A leucine on a short helix of the target sits at the heart of this site, with methionines nearby and a glycine-containing loop to one side. The target is a bacterial thioredoxin-like fold domain-containing protein, and the binder is a 92-residue miniprotein.

Target: MIIKILGAGCDKCDKSYDNAVKAAADLGIEVEIEKVEDLITMMKYGIMTTPGIVVDEKVVMVGRVPKVEEFKSMIRA

Starting binder: SEKEKLRRRIFFRFAFHLMRILRRLFYENNGKLSREDFREAFREAFDAAEKEFSKEDVREFRRNMSKEERKEIREAIKVLLEQLRKERARQN

Backbone model:
């Protein structure tokens, strides 16, 4: 499972990353979590608002910070 | 650094404004964008960024746009235009 946090220079993006890391740690599940700061990649996913949250190539959320519990649901899904 | 983070935030917001404006103009002009439409879109996108950030910070960003940043914008425009042309073709 790969979770991509899309956006750069964004406090919400940093918080989203931290929440994803904590969610994986809380579940004891190894998840690859990447920050993606590339505009072209974001456009290819059709993301126009940051942060963008992509799980296994599917856009799950844009424009807000997922809570730790929301990331846990994404990981379990 | 905070300054690098700020520059990247300005770049991202400018780029999103630019893409939104280009999308609007594309449909208003029946799927065609003139050189003048691009100039207008860039100007409007910088103006929009100035409302979100200080004028000084945006003007500094504009003056100091790197070759890499300009290339990224050009590539983003190409991706957008391909997407828009496909959308319009499906609607016709």
């Amino acid at each position: 499972m790969i979770i991509k946090i899309l956006g750069a220079g964004c406090d919400k993006c940093d918080k989203s990353y931290d929440n994803a890391v904590k969610a994986a740690a809380d579940l004891g599940i190894e998840v690859e979590i990447e920050k993606v700061e590339d505009l072209i990649t974001m456009m290819k996913y059709g993301i126009m608002t940051t942060p963008g949250i992509v799980v296994d190539e599917k856009v799950v959320m844009v424009g807000r910070v997922p809570k730790v519990e929301e990331f846990k649901s994404m990981i379990r899904a | 650094s905070e300054k690098e983070k700020l520059r990247r935030r300005i770049f991202f917001r400018f780029a999103f404004h630019l893409m939104r404006i280009l999308r609007r103009l594309f449909y208003e002009n029946n799927g065609k964008l003139s050189r003048e439409d691009f100039r207008e879109a860039f100007r409007e996108a910088f103006d929009a960024a100035e409302k979100e950030f200080s004028k000084e910070d945006v003007r500094e960003f504009r003056r100091n746009m790197s070759k890499e940043e300009r290339k990224e914008i050009r590539e983003a425009i190409k991706v957008l235009l391909e997407q828009l042309r496909k959308e319009r073709a499906r609607q016709n």

The binder surrounds that leucine, target Leu39, with Phe11, Phe12, Ala15 and Phe16 from helix 1 and Glu72 and Ala76 from helix 4. Its Met19, Val79 and Leu80 lie against target Met43. Below, residues belong to the binder unless marked as the target's. All structures and outcomes here come from computation, not experiment.

## Candidate 1

Problem: Does p.Arg9His/p.Glu72Phe undermine what the starting design already does well?

Solution: Yes, predicted binding suffers badly. Originally, Arg9 and Glu72 hydrogen-bond to the target backbone at Gly9 and Leu39, respectively. Disturbing those bonds may matter, but the candidate cannot be placed reliably enough to tell.

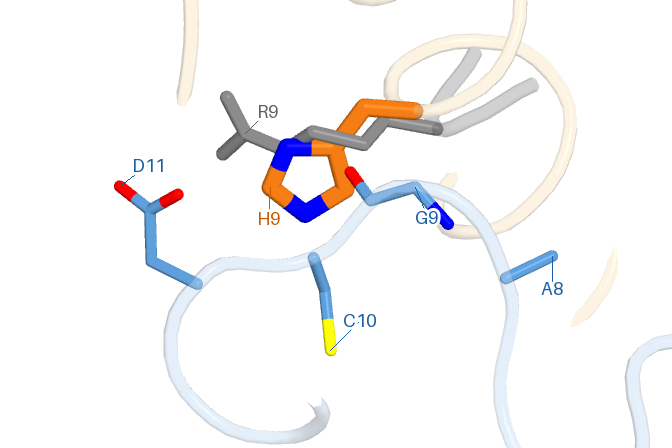
The p.Arg9His swap, old side chain gray and new orange, with target Ala8, Gly9, Cys10 and Asp11 in blue. The close-ups each come from a single predicted structure, whose polar contacts are dashed; some don't hold up in repeat predictions, and the text doesn't count them.

## Candidate 2

Problem: Is binding gained or reduced with p.Asn30Gly?

Solution: Neither; the prediction is about the same. This loop position has no lasting contact with the target as either residue. The starting design stays.

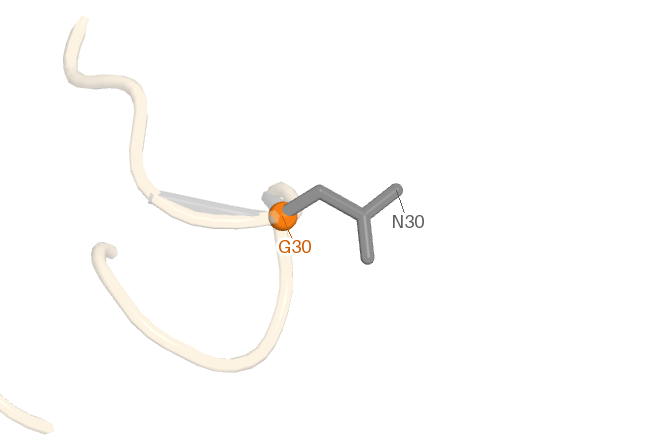
The p.Asn30Gly swap, with the old binder overlaid on the new pose and no target residue nearby.

## Candidate 3

Problem: Is binding better after p.Glu2Ala, or not?

Solution: Not better; essentially unchanged in the model. At the start of helix 1, neither glutamate nor alanine steadily engages the target, and the swap is dropped.

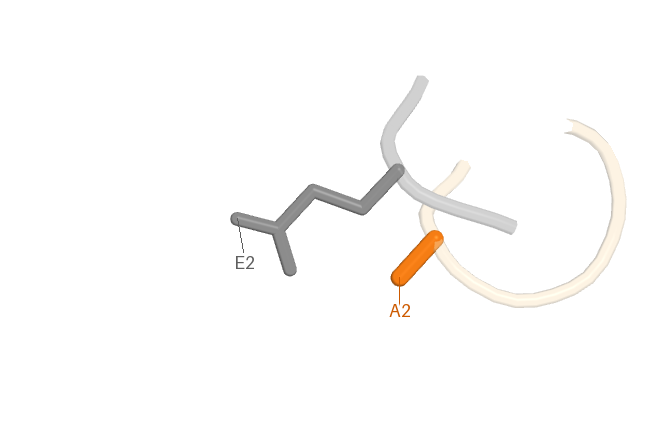
The p.Glu2Ala swap, with no target residue close enough to draw.

## Candidate 4

Problem: Does p.Lys5Tyr/p.Arg9Leu/p.Ala76Tyr leave the target bound more firmly than the starting design does?

Solution: No, less firmly, by prediction. Beforehand, Lys5 grazes target Gly9, Arg9 bonds to that glycine's backbone, and Ala76 rests on target Leu39. Tyrosine might crowd the leucine, but with no dependable pose this is conjecture.

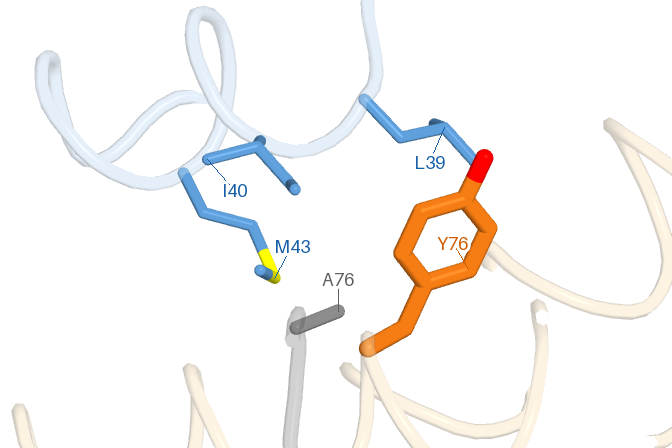
The p.Ala76Tyr swap beside target Leu39, Ile40 and Met43.

## Candidate 5

Problem: Does p.Phe11Val/p.Ala15Leu/p.Val79Met undermine the starting design's hold?

Solution: Yes, it weakens the modelled hold. These swaps resize side chains that meet target Leu39 (Phe11, Ala15) and target Met43 (Val79). All remain hydrophobic, suggesting a problem of shape, though the new arrangement is too uncertain to inspect.

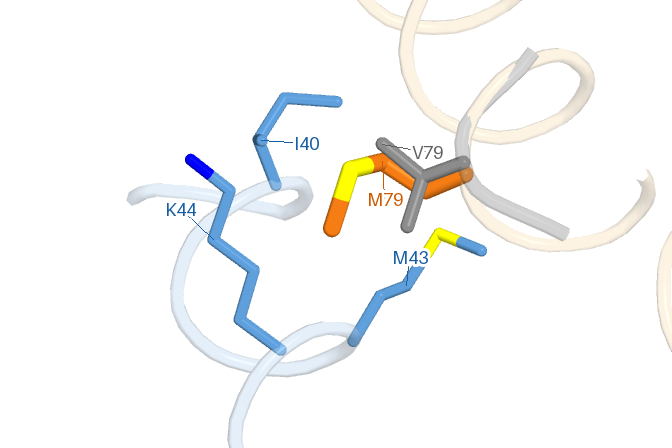
The p.Val79Met swap, overlaid on the earlier pose, with target Ile40, Met43 and Lys44.

## Candidate 6

Problem: Is binding gained or reduced with p.Phe12Leu/p.Glu72Gln?

Solution: Gained, in the prediction, making this the best design so far. Leu12 keeps the ring's contacts with target Gly7, Leu39 and Met42, trading target Glu37 and Thr50 for Ala8. Gln72 loses the backbone bond to target Leu39 but removes a negative charge near target Asp38. Arg8 also exchanges its backbone bond with target Glu37 for a salt bridge. Less repulsion, a better fit or both could explain the gain.

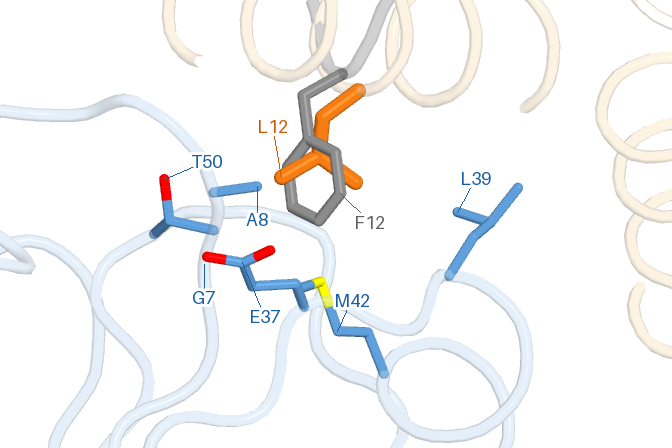
The p.Phe12Leu swap among target Gly7, Ala8, Glu37, Leu39, Met42 and Thr50.

## Candidate 7

Problem: Is binding better after p.Phe11Glu/p.Gln72Ser, or not?

Solution: Not better; computed binding holds about level. Glu11 gives up target Leu39, Ser72 skims target Leu39 and Ile40 as glutamine does, and Phe16 picks up target Thr49. The Phe11 contact may be dispensable or compensated for. Neither swap is kept.

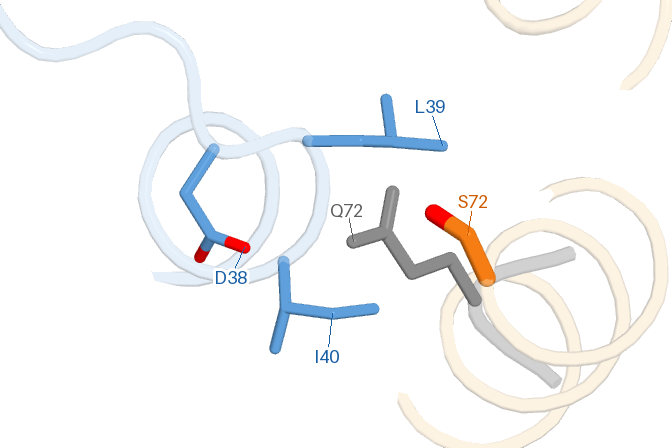
The p.Gln72Ser swap near target Asp38, Leu39 and Ile40.

## Candidate 8

Problem: Would you expect p.Phe16Trp/p.Leu80Phe to hold the target more firmly than the best design so far?

Solution: No, the model has it held less firmly. Trp16 adds target Met43, Ile47 and Thr49 to the existing Met48 and Thr50 contacts, and Phe80 adds target Met48. However, Leu12 loses target Met42. The bigger rings may touch more surface while fitting it less well.

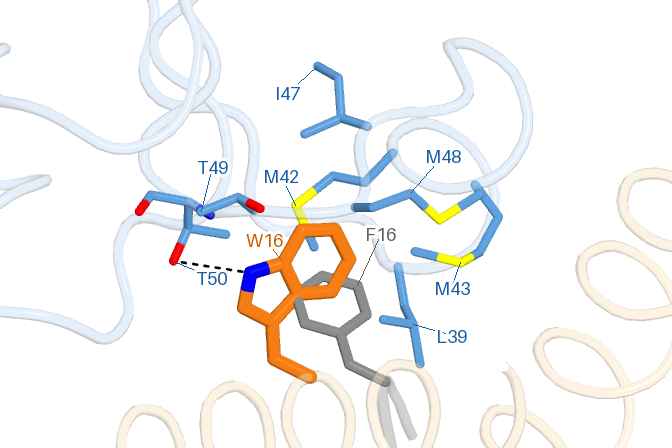
The p.Phe16Trp swap with target Met43, Ile47, Met48, Thr49 and Thr50.

## Candidate 9

Problem: Does p.Phe16Leu undermine what the best design so far does well?

Solution: No, it builds on it, improving predicted binding, and is carried forward. Leu16 retains target Met48 and exchanges target Thr50 for Met42, which Leu12 releases. Arg8 and Arg9 regain backbone bonds to target Glu37 and Gly9. The smaller side chain probably nestles between the methionines and lets helix 1 settle.

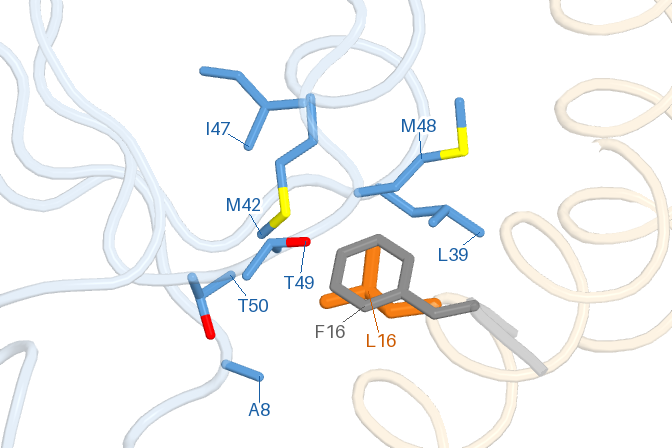
The p.Phe16Leu swap with target Met42, Met48 and Thr50.

## Candidate 10

Problem: Is binding gained or reduced with p.Phe11Met/p.Leu16Glu/p.Val79Thr?

Solution: Reduced, and sharply so in the prediction. No trustworthy pose emerges. Leu16 and Val79 ordinarily face target methionines, which would poorly repay a charged or polar group for shedding water, a plausible but unisolated cause.

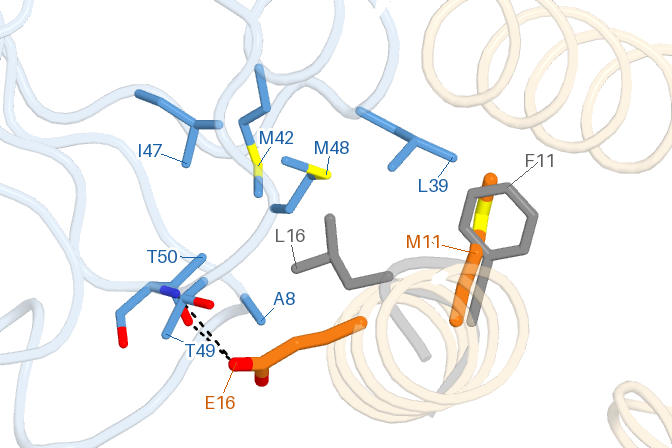
The p.Phe11Met/p.Leu16Glu swaps with target Leu39, Met42 and Met48.

## Candidate 11

Problem: Is binding better after p.Arg13Gln/p.Arg20Asp, or not?

Solution: Not better; it is predicted to be worse. Arg13 hydrogen-bonds to target Thr50, which Gln13 only brushes. Asp20 still touches target Met48 but cannot donate arginine's hydrogen bond to its backbone. Either loss could contribute.

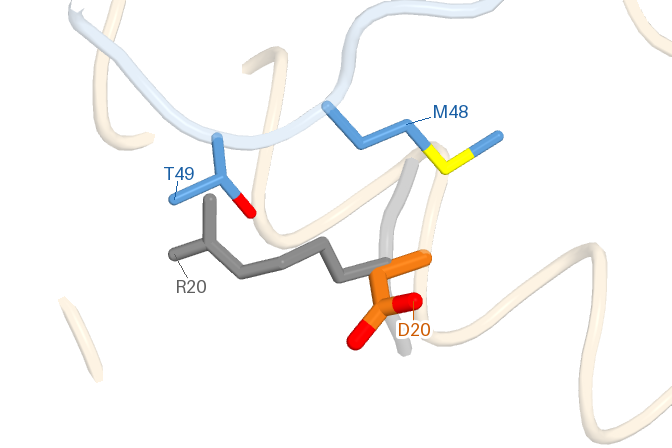
The p.Arg20Asp swap beside target Met48 and Thr49.

## Candidate 12

Problem: Is the target bound more firmly with p.Leu16Met/p.Ala76Met/p.Val79Met?

Solution: No, far less firmly, as modelled. Met16 trades target Met48 for Thr50, while Met76 and Met79 extend to target Met43 and Lys44, respectively. Arg20 loses target Met48 and Leu80 loses target Met43, so the longer chains seem to displace useful neighbours.

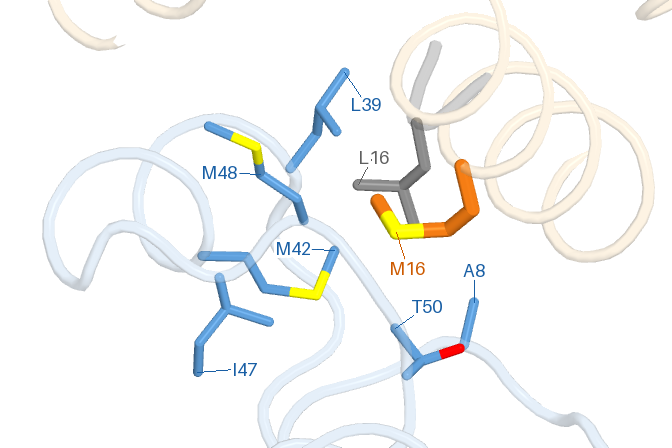
The p.Leu16Met swap with target Met42, Met48 and Thr50.

## Candidate 13

Problem: Does p.Leu16Val/p.Ala76Tyr/p.Gln83Met undermine the best design so far?

Solution: Yes, computed binding falls steeply. Val16 leaves target Met42 and Met48 for Leu39 and Thr50, Tyr76 spreads onto target Ile40 and Met43, and Met83 forfeits the backbone bond to target Met43. Phe11 and Leu12 both lose target Leu39. New salt bridges from Arg9 to target Asp11 and Asp14 apparently cannot compensate.

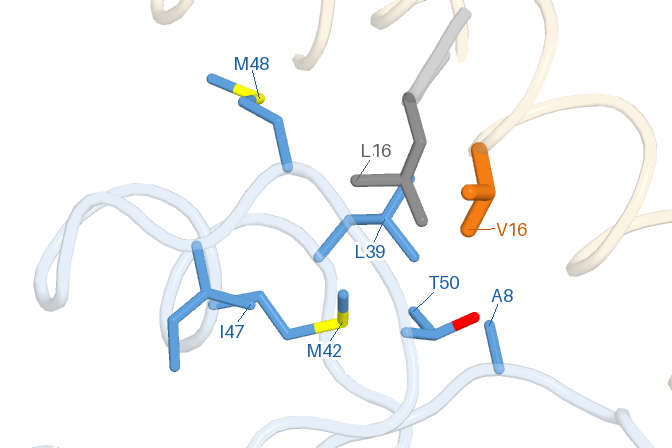
The p.Leu16Val swap with target Leu39, Met42, Met48 and Thr50.

## Candidate 14

Problem: Is binding gained or reduced with p.Leu12Phe/p.Leu16Phe/p.Val79Glu?

Solution: Greatly reduced, the model predicts. The original rings return, and a charge replaces the valine facing target Met43. Both bulk and charge could hurt, but the pose is too doubtful to judge.

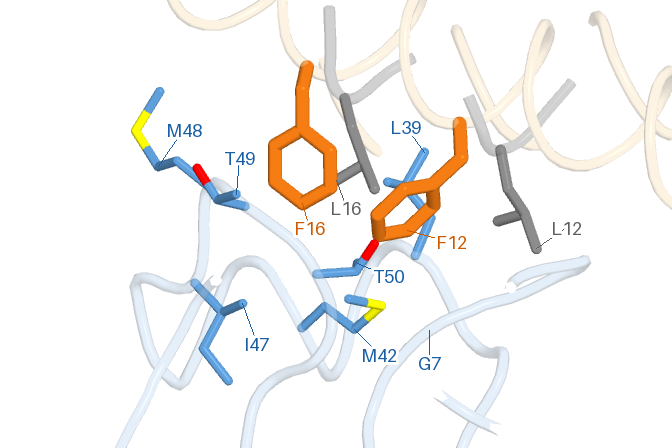
The p.Leu12Phe/p.Leu16Phe swaps with target Gly7, Leu39, Met42 and Met48.

## Candidate 15

Problem: Is binding better after p.Leu16Met/p.Arg20Ile/p.Ala76Val, or not?

Solution: Not better; the prediction is far worse. Met16 loses target Met42, Ile20 cannot bond to the backbone of target Met48 and scarcely reaches it, and Val76 adds target Met43. This candidate alone cannot apportion the damage.

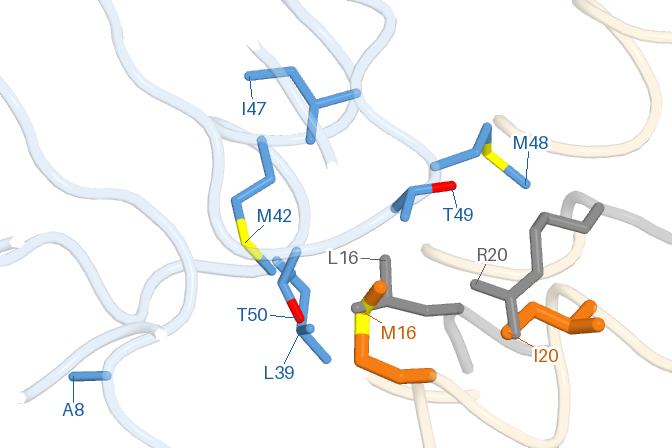
The p.Leu16Met/p.Arg20Ile swaps with target Met42, Met48 and Thr49.

## Candidate 16

Problem: Does p.Glu69Gln leave the target bound more firmly?

Solution: No, about as firmly, by computation. Neither side chain makes sustained target contact from this spot on helix 4. Arg9 stops packing against target Gly9 at little apparent cost, and the swap is set aside.

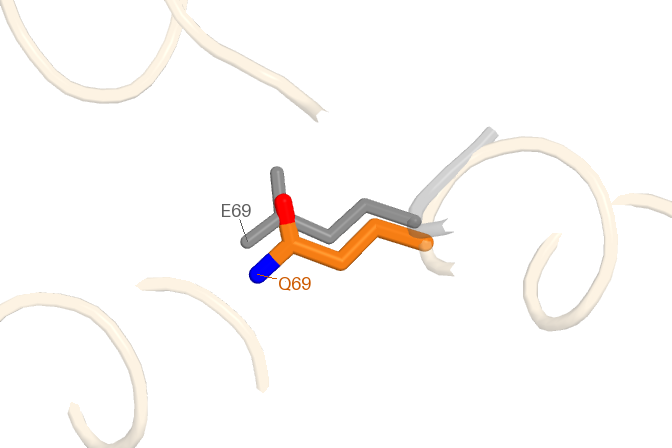
The p.Glu69Gln swap, with no target residue nearby.

## Candidate 17

Problem: Does p.Ala76Val undermine what the best design so far does well?

Solution: Yes, it severely undermines predicted binding. Valine keeps target Leu39 and adds Met43, yet Leu12 and Arg13 lose target Ala8, and Arg20 loses its bond to target Met48. The branched side chain probably acts as a wedge, shifting helix 1. That fits the poor showing of every candidate that enlarges Ala76.

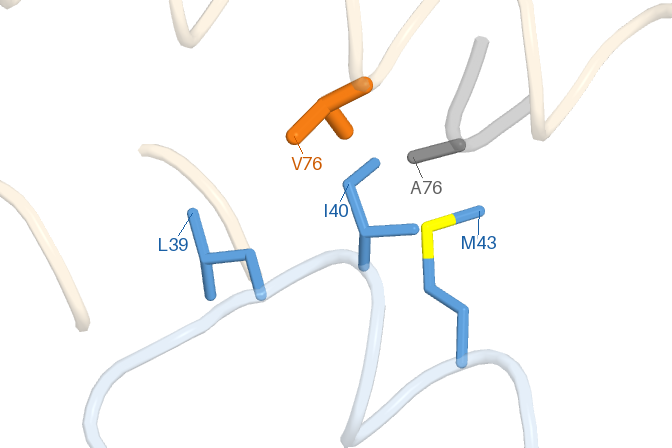
The p.Ala76Val swap against target Leu39, Ile40 and Met43.

## Candidate 18

Problem: Is binding gained or reduced with p.Arg13Thr/p.Phe61Leu/p.Glu69Gln?

Solution: Gained, according to the model, and all three swaps are kept. Thr13 loses the bond to target Thr50 and merely grazes target Ala8, while Arg8 and Arg9 lose their backbone bonds. Positions 61, in helix 3, and 69 have no stable target contact before or after. The contacts do not explain this gain.

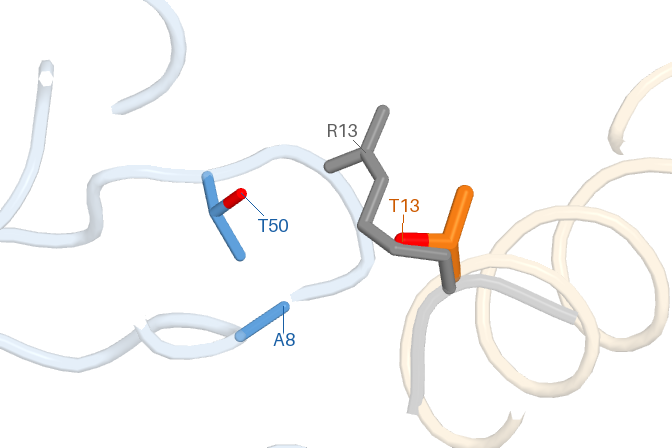
The p.Arg13Thr swap near target Ala8 and Thr50.

## Candidate 19

Problem: Is binding better after p.Arg20Glu/p.Arg23Gln/p.Leu80Phe, or not?

Solution: Not better; it is computed to be much worse. Glu20 loses the backbone bond to target Met48, although Gln23 lies more fully against that residue. Phe80 meets the same target methionines as leucine, and Phe11 loses target Leu39. The missing bond and added bulk are both plausible causes.

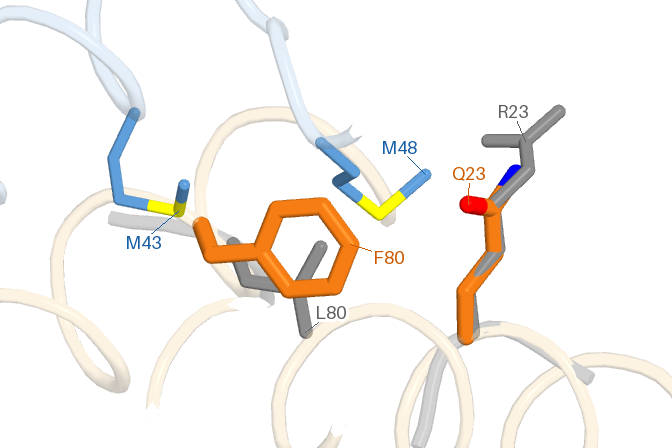
The p.Arg23Gln/p.Leu80Phe swaps beside target Met43 and Met48.

## What the target wants

The best design overall is candidate 18, carrying p.Phe12Leu/p.Arg13Thr/p.Phe16Leu/p.Phe61Leu/p.Glu69Gln/p.Glu72Gln. It is predicted to bind far better than the start, with a confidently modelled interface.

Final binder: SEKEKLRRRIFLTFALHLMRILRRLFYENNGKLSREDFREAFREAFDAAEKEFSKEDVRELRRNMSKEQRKQIREAIKVLLEQLRKERARQN

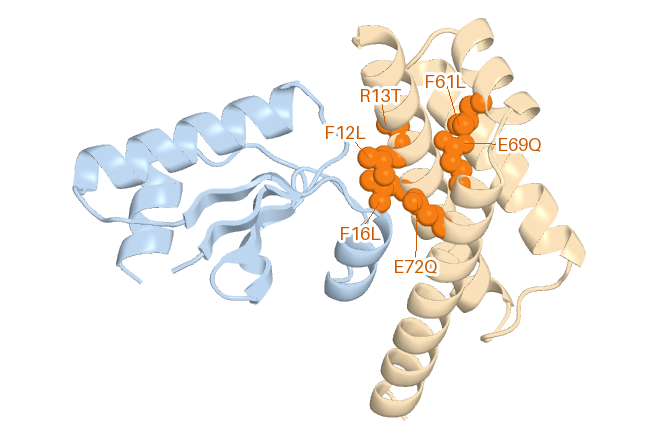
The final complex, target pale blue and binder pale orange, with side chains changed from the start as orange spheres.

The predictions favor modestly sized hydrophobic side chains on helices 1 and 4. Phe11, Leu12, Ala15 and Ala76 enclose target Leu39, while Leu16, Met19, Val79 and Leu80 cover the patch formed by target Met42, Met43 and Met48. Single swaps give the clearest lessons: leucine over phenylalanine at binder position 16, and alanine over valine at 76.

Around the rim, they favor hydrogen-bond donors for the target backbone, with Arg20 reaching target Met48 and Gln83 reaching target Met43 and Lys44, plus a neutral polar residue at 72, near target Asp38. These preferences, like that for Leu12, rest on combined swaps and are less certain.

The predictions argue against enlarging Ala76 and, more tentatively, against charges at binder positions 16 or 79, a ring at 80, or replacing Arg20. On this surface they favor side chains that leave their neighbours seated over bulkier ones that simply touch more of the target.